Engineer: A tyrosine sits among lysines on a helix of our target, a bacterial DUF86 domain-containing protein, and an 83-residue minibinder lies against it.

The target: MNQKANKLLSFLNETIDYFLKKYKSIDKNRYFADRDARAILDKTINDIILCIVDICEEILKINNRTIPDTYKDTVLACYEFIGDLALKLAPLTKHRNETIHQYLKMNWYNIQIVKSKLPEIQDFLKKTQNIFNS

The starting binder: DNMSPEDRKIENMLLAEEKAAEVQALVSIMMKKPGVSKKSYEEFEKALKYILQFMKDNGVDPDDEIVKDAKKLLKKVKKEKPQ

The two are predicted to dock like this:
């Protein structure tokens, strides 16, 4: 049993549930008008994305693979273990530098992208639970 | 619908980047397999040219790392294609 992997899987599951709750209560108008609402959604999707990367690192470690230098490549390196989910989830790790006006709109759309990928994130959670239990 | 033209443009740009990243990653993985045919390399070349144009048409910055990476991979595909 991998205690670190179990903690990461539990955190991902809890953070998905928290995201869904907050996403239902924070619409676009509130997101742009309310700094606290932005902080909640922005941090929550970042936590989801980083947790996915950390889970991928654990998969690579237990299979004696080198950990790549970037988050994107770390997710992609799991292709042999999680298949097409690696391709679908790796783009979530893209980092952007924008002007302040474009920054807020881009962050809102990043939240929409994570929301649209929740089925794949749930499949990732399920498939990686099976990997760690084998 | 209710989305502003500016918001739709941003959404289309992000979707183009997402699709391009997926295609680029798949081509990279497939090229590592042994015995890749000339026909497969031709399909990789077509796919990469398509996503480069798709990103351009949807306003992706030509200096973005995703565009640069696609161009590098296209060069590699052309170089490694069997004669």
């Amino acid at each position: 049993m991998n205690q670190k992997a179990n903690k990461l899987l539990s955190f991902l599951n809890e953070t998905i549930d928290y995201f869904l709750k907050k996403y239902k209560s924070i619409d676009k108008n509130r997101y742009f008008a309310d700094r606290d609402a932005r902080a909640i959604l922005d941090k929550t999707i970042n936590d989801i994305i980083l947790c996915i990367v950390d889970i991928c690192e654990e998969i690579l470690k237990i299979n004696n693979r080198t950990i790549p230098d970037t988050y994107k490549d770390t997710v992609l390196a799991c292709y042999e273990f999680i298949g097409d989910l690696a391709l679908k989830l790796a783009p979530l790790t893209k980092h952007r530098n924008e002007t302040i006006h474009q920054y807020l709109k881009m962050n809102w759309y990043n939240i929409q992208i994570v929301k649209s990928k929740l089925p794949e994130i749930q499949d990732f959670l399920k498939k990686t639970q099976n990997i760690f239990n084998s | 619908d209710n989305m502003s033209p500016e918001d739709r443009k941003i959404e289309n740009m992000l979707l183009a980047e997402e699709k391009a990243a997926e295609v680029q990653a798949l081509v990279s993985i497939m090229m590592k397999k042994p015995g890749v045919s000339k026909k497969s390399y031709e399909e990789f070349e077509k796919a990469l040219k398509y996503i480069l144009q798709f990103m351009k048409d949807n306003g992706v910055d030509p200096d973005d790392e995703i565009v640069k990476d696609a161009k590098k991979l296209l060069k590699k595909v052309k170089k490694e294609k069997p004669q």

What holds them together?

Analyst: All structures and outcomes here are computed predictions, not measurements. The binder's first helix runs from that tyrosine, target Tyr109, past Pro91 to Leu87 and Tyr79. Acidic binder side chains pair with the target's lysines and Arg96 along the way.

Engineer: What happens with D7Y and A21W in the binder?

Analyst: They are predicted to weaken binding. Asp7 forms salt bridges with target Lys28 and Lys105 and hydrogen-bonds to Tyr109, while Ala21 rests on target Pro91. The variant has no reliable pose, so lost charge pairing and crowding are only possible causes.

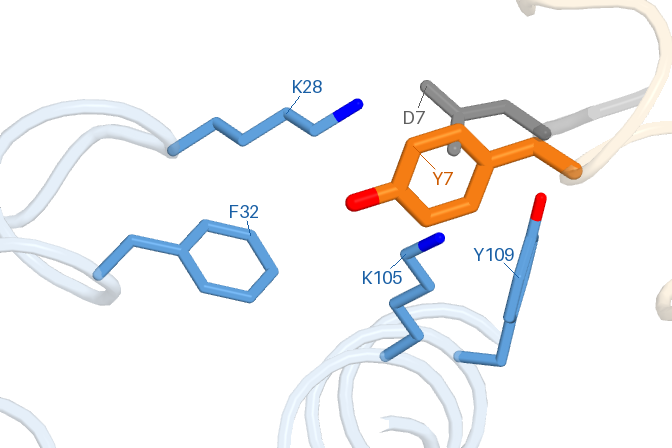
D7Y is shown near target Lys28, Phe32, Lys105 and Tyr109, with the old side chain gray, the new one orange and target residues blue. These views use one predicted model apiece and draw its polar contacts as dashes; the description keeps to bonds found in a majority of the models.

Engineer: And E22K with D64T?

Analyst: That variant is inferior by the score. Originally Glu22 lies against target Leu87, and Asp64, in a loop, pairs with target Lys94. The new contacts are uncertain, but a more positive binder probably suits this lysine-rich surface poorly.

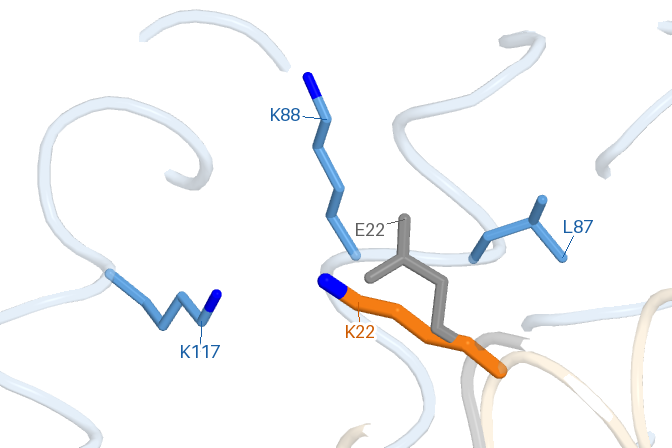
E22K is shown with target Leu87, Lys88 and Lys117.

Engineer: What about M13R alone?

Analyst: It comes out about level. Methionine rests against target Met106, whereas arginine only grazes Met106 and Glu98, and binder Asp7 loses its backbone hydrogen bond to target Tyr109. Neither loss seems decisive. The starting design remains the template, the best so far.

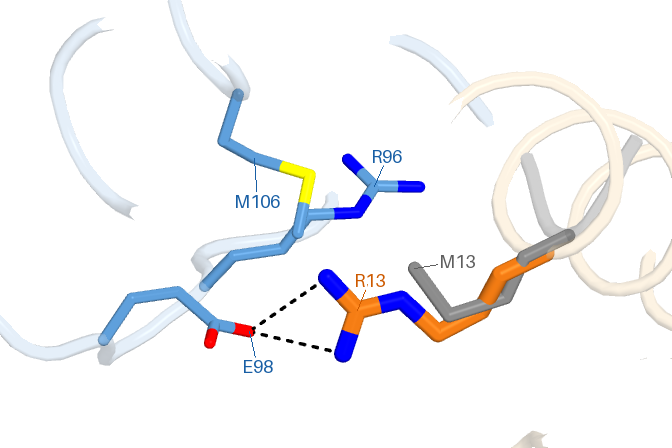
M13R is shown with target Arg96, Glu98 and Met106.

Engineer: How does E6D fare?

Analyst: Predicted binding is essentially unchanged, and the template stays. The shorter aspartate hardly reaches target Lys105, so Glu6's salt bridge to it appears to contribute little.

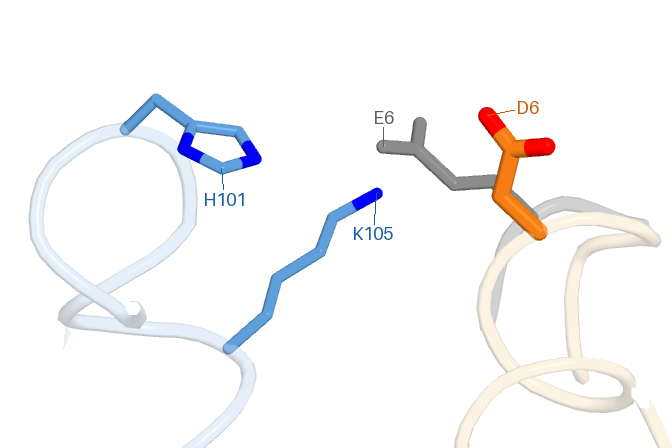
E6D is shown beside target His101 and Lys105.

Engineer: Suppose we combine D7A and E17K?

Analyst: The pair comes out behind in the prediction, with no dependable placement. Alanine cannot make Asp7's salt bridges, and lysine puts a positive charge where Glu17 pairs with target Arg96. Either could be responsible.

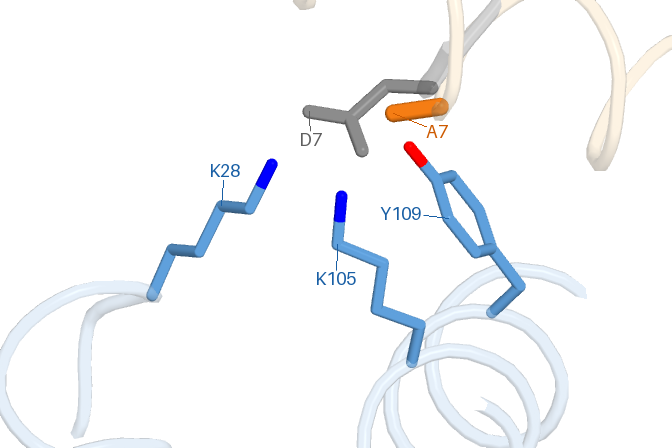
D7A, laid onto the template's pose, is shown with target Lys28, Lys105 and Tyr109.

Engineer: What do A21S and E22D do?

Analyst: They are expected to weaken binding. Serine adds polarity where Ala21 meets target Pro91, and aspartate shortens the side chain lying on target Leu87. Poorer nonpolar contact is plausible, though there is no trustworthy pose to confirm it.

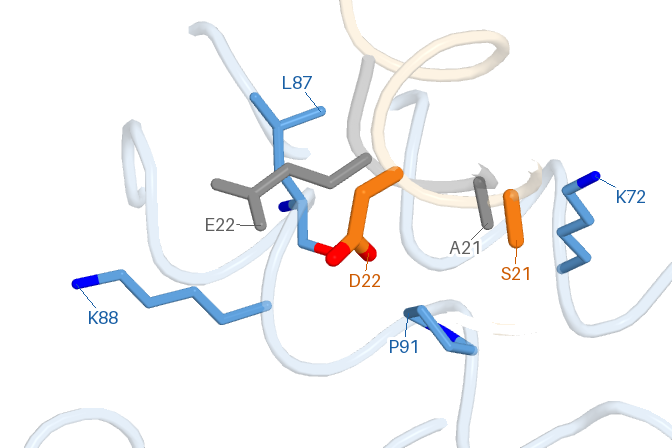
E22D and A21S are shown with target Lys72, Leu87, Lys88 and Pro91.

Engineer: And E6F together with L14F?

Analyst: By the score this variant is inferior, and its placement is unresolved. Glu6 gives up its bridge to target Lys105. Leu14 nestles among target Arg96, Met106, Tyr109 and Ile113, where a rigid ring may fit badly, but the effects cannot be separated.

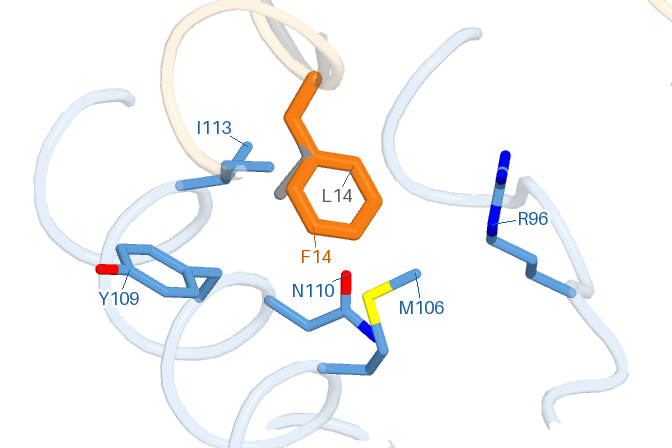
L14F is shown among target Arg96, Met106, Tyr109, Asn110 and Ile113.

Engineer: What about the amides E17Q and E18N?

Analyst: The prediction puts them behind the template. Glu17 and Glu18 pair with target Arg96 and Lys117, respectively. Neutral amides can hydrogen-bond but cannot form salt bridges, which may explain why no convincing pose emerges.

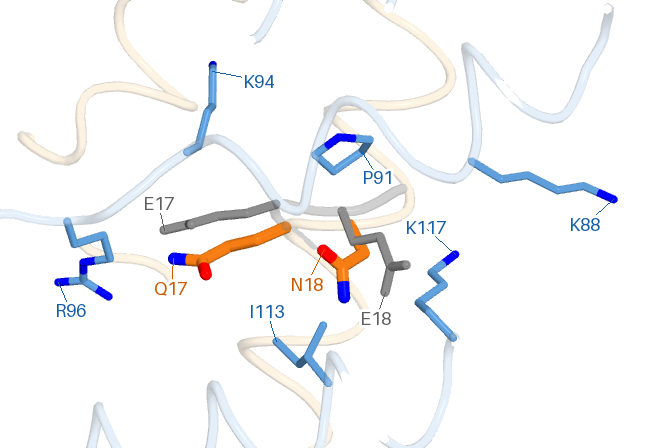
E18N and E17Q are shown with target Pro91, Lys94, Arg96 and Lys117.

Engineer: How about L14E with A25W?

Analyst: Modelled binding weakens, and the pose is uncertain. Glutamate brings charge into Leu14's largely nonpolar surroundings, while tryptophan adds bulk where Ala25 meets target Leu76. Both could be costly.

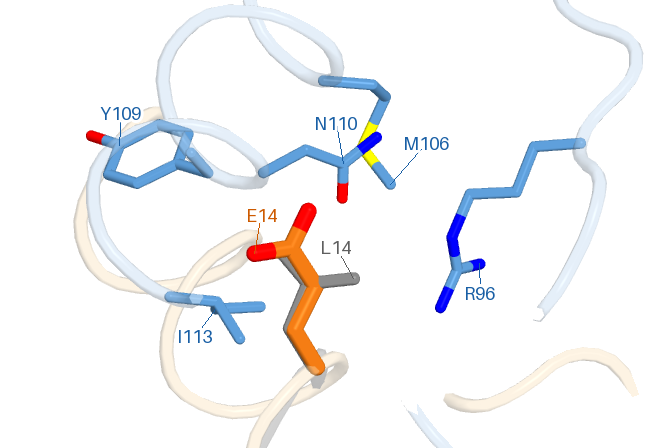
L14E, laid onto the template's pose, is shown with target Arg96, Met106, Tyr109 and Ile113.

Engineer: What does A25G do?

Analyst: It comes out far ahead in the prediction and becomes the template. Alanine presses on target Leu76, whereas glycine just brushes Leu76 and Leu87, and binder Ile10 gains contact with target Met106. Glycine usually destabilizes helices, but removing the methyl group may let this one settle better against the target.

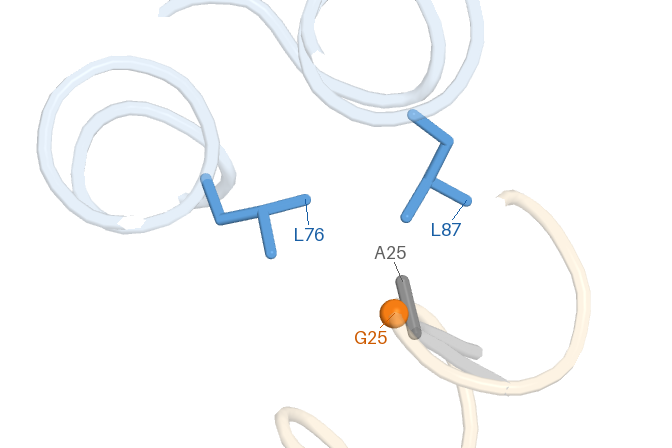
A25G is shown with target Leu76 and Leu87.

Engineer: From there, what about E22N and G25Y?

Analyst: They are predicted to weaken binding greatly, leaving no credible pose. In this template Glu22 pairs with target Lys117, a salt bridge asparagine cannot keep. Tyrosine puts a large ring where space seems scarce, consistent with the earlier substitutions at position 25.

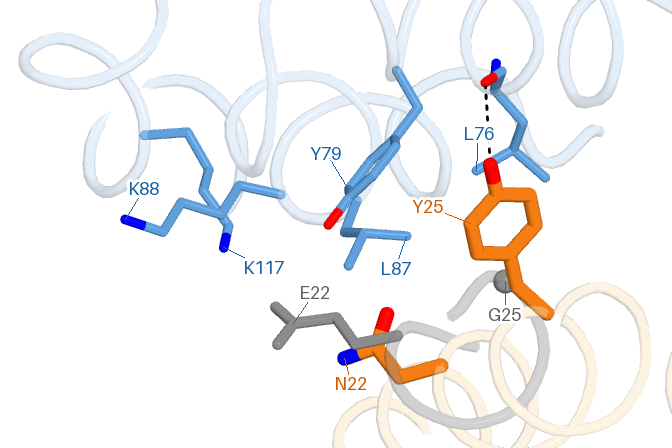
G25Y and E22N are shown with target Leu76, Tyr79, Leu87 and Lys117.

Engineer: And E18N with I66T?

Analyst: This variant is far superior by the score, so both substitutions join the template. Asn18 replaces the salt bridge to target Lys117 with a hydrogen bond. On the third helix, Ile66 has no steady target contact, but threonine hydrogen-bonds to target Lys94.

Elsewhere, binder Glu17 gains a bridge to that lysine, Glu11 meets target Tyr109, and Leu15 takes over from Leu14 against target Ile113. Neither substitution earns the credit alone, though E18N is evidently acceptable in this combination.

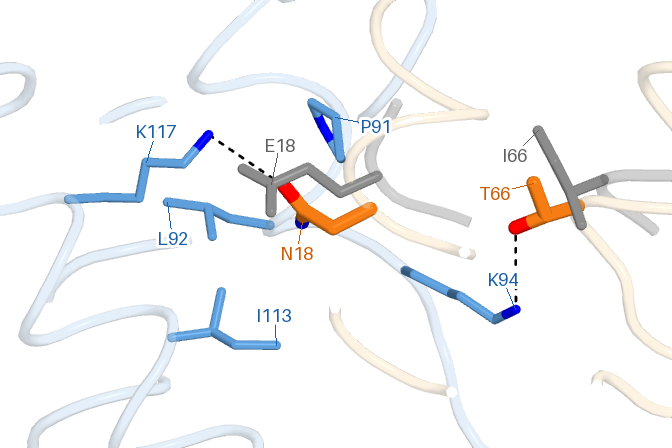
E18N and I66T are shown with target Pro91, Lys94, Ile113 and Lys117.

Engineer: How do L15F and T66S compare?

Analyst: They come out behind in the prediction. Serine keeps the hydrogen bond to target Lys94, but phenylalanine loses Leu15's contact with target Ile113. That suggests position 15 is the cause, without isolating it.

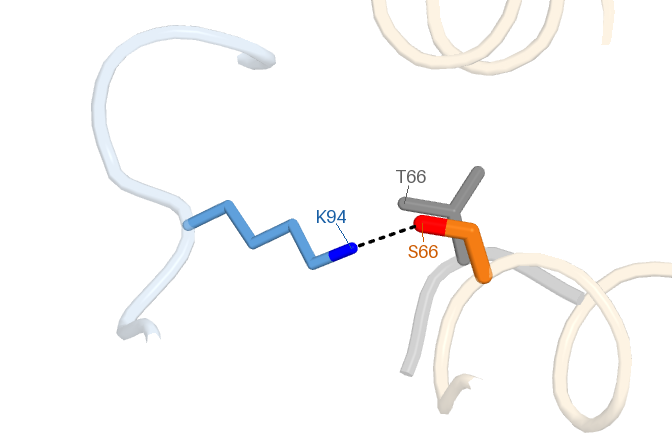
T66S is shown beside target Lys94.

Engineer: What about D7L with L14F?

Analyst: The variant is far inferior by the score. Leu7 touches target Lys105 and Tyr109, with a backbone hydrogen bond to the latter, but Asp7's salt bridges are gone. Phe14 adds target Arg96 and Asn110 to leucine's contacts with Met106 and Tyr109. The extra packing apparently cannot offset the lost charge pairing, or is itself awkward.

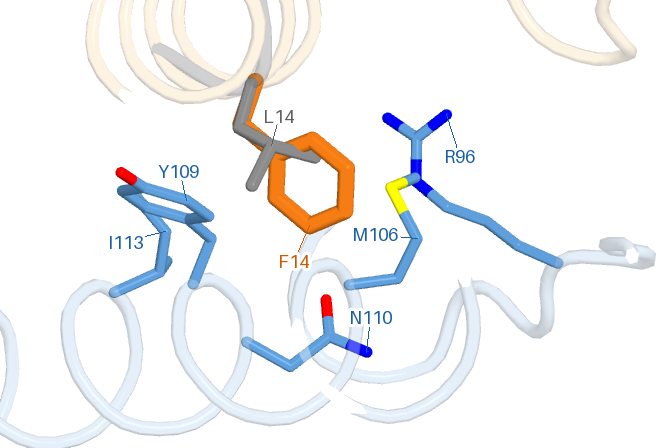
L14F is shown with target Arg96, Met106, Tyr109, Asn110 and Ile113.

Engineer: And E11L with A21I?

Analyst: Together they are predicted to strengthen binding, and both carry forward. Leu11 keeps the contact with target Tyr109 and adds Ile113. Ile21 reaches beyond target Pro91 to Lys72, Ala90 and Lys94.

Binder Leu14 regains target Arg96 and Ile113, Asn18 trades its hydrogen bond to target Lys117 for contact with Pro91, and Glu17 loses its bridge to target Lys94. Better nonpolar packing plausibly outweighs those polar losses.

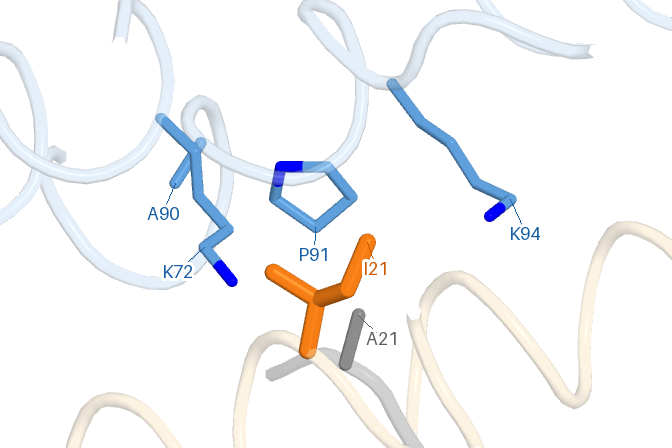
A21I is shown with target Lys72, Ala90, Pro91 and Lys94.

Engineer: What does D7Y do alone on this template?

Analyst: It falls far behind in the prediction, with no reliable pose. Here the substitution is isolated, which suggests that a bulky neutral ring cannot replace Asp7's bridges to target Lys28 and Lys105 and its hydrogen bond to Tyr109.

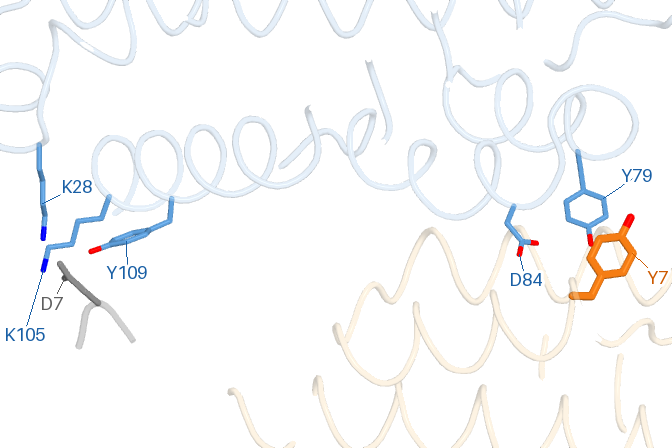
D7Y, laid onto the template's pose, is shown with target residues including Lys28, Lys105 and Tyr109.

Engineer: Which design ranks highest overall?

Analyst: The one carrying E11L, E18N, A21I, A25G and I66T. It has a confidently modelled interface and comes out far ahead of the start in the prediction.

Its sequence: DNMSPEDRKILNMLLAENKAIEVQGLVSIMMKKPGVSKKSYEEFEKALKYILQFMKDNGVDPDDETVKDAKKLLKKVKKEKPQ

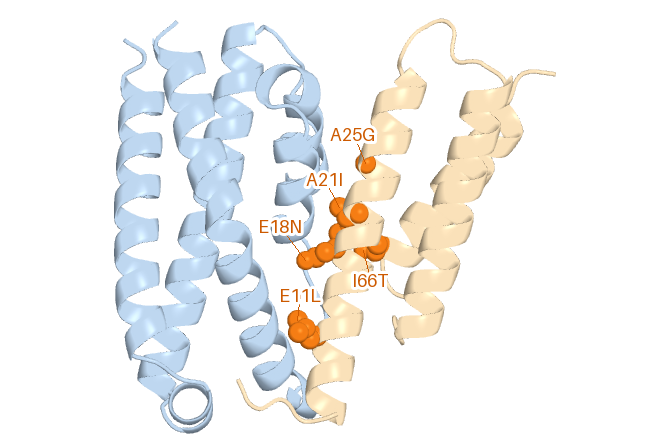
The whole final complex is shown with the target pale blue, the binder pale orange and side chains that differ from the start as orange spheres.

Engineer: So what does this target want from a binder?

Analyst: The predictions favor a helix with aliphatic contacts bordered by acids. Binder Asp7, facing target Lys28, Lys105 and Tyr109, is the best-supported acid. Glu17, Asp64 and Asp69 pair with target Arg96, Lys94 and Lys72, respectively, though none is varied alone.

Leucines at binder positions 11, 14 and 15 cover the target patch around Tyr109 and Ile113, and Ile21 sits over target Pro91. Glycine is favored at 25, and a hydroxyl at 66 reaches target Lys94. Positions 6 and 13 tolerate some change.

The predictions argue most clearly against replacing Asp7. On the less direct evidence of paired substitutions, they also disfavor lysine at 17 or 22, charge at 14, and aromatic rings at 14, 15, 21 or 25.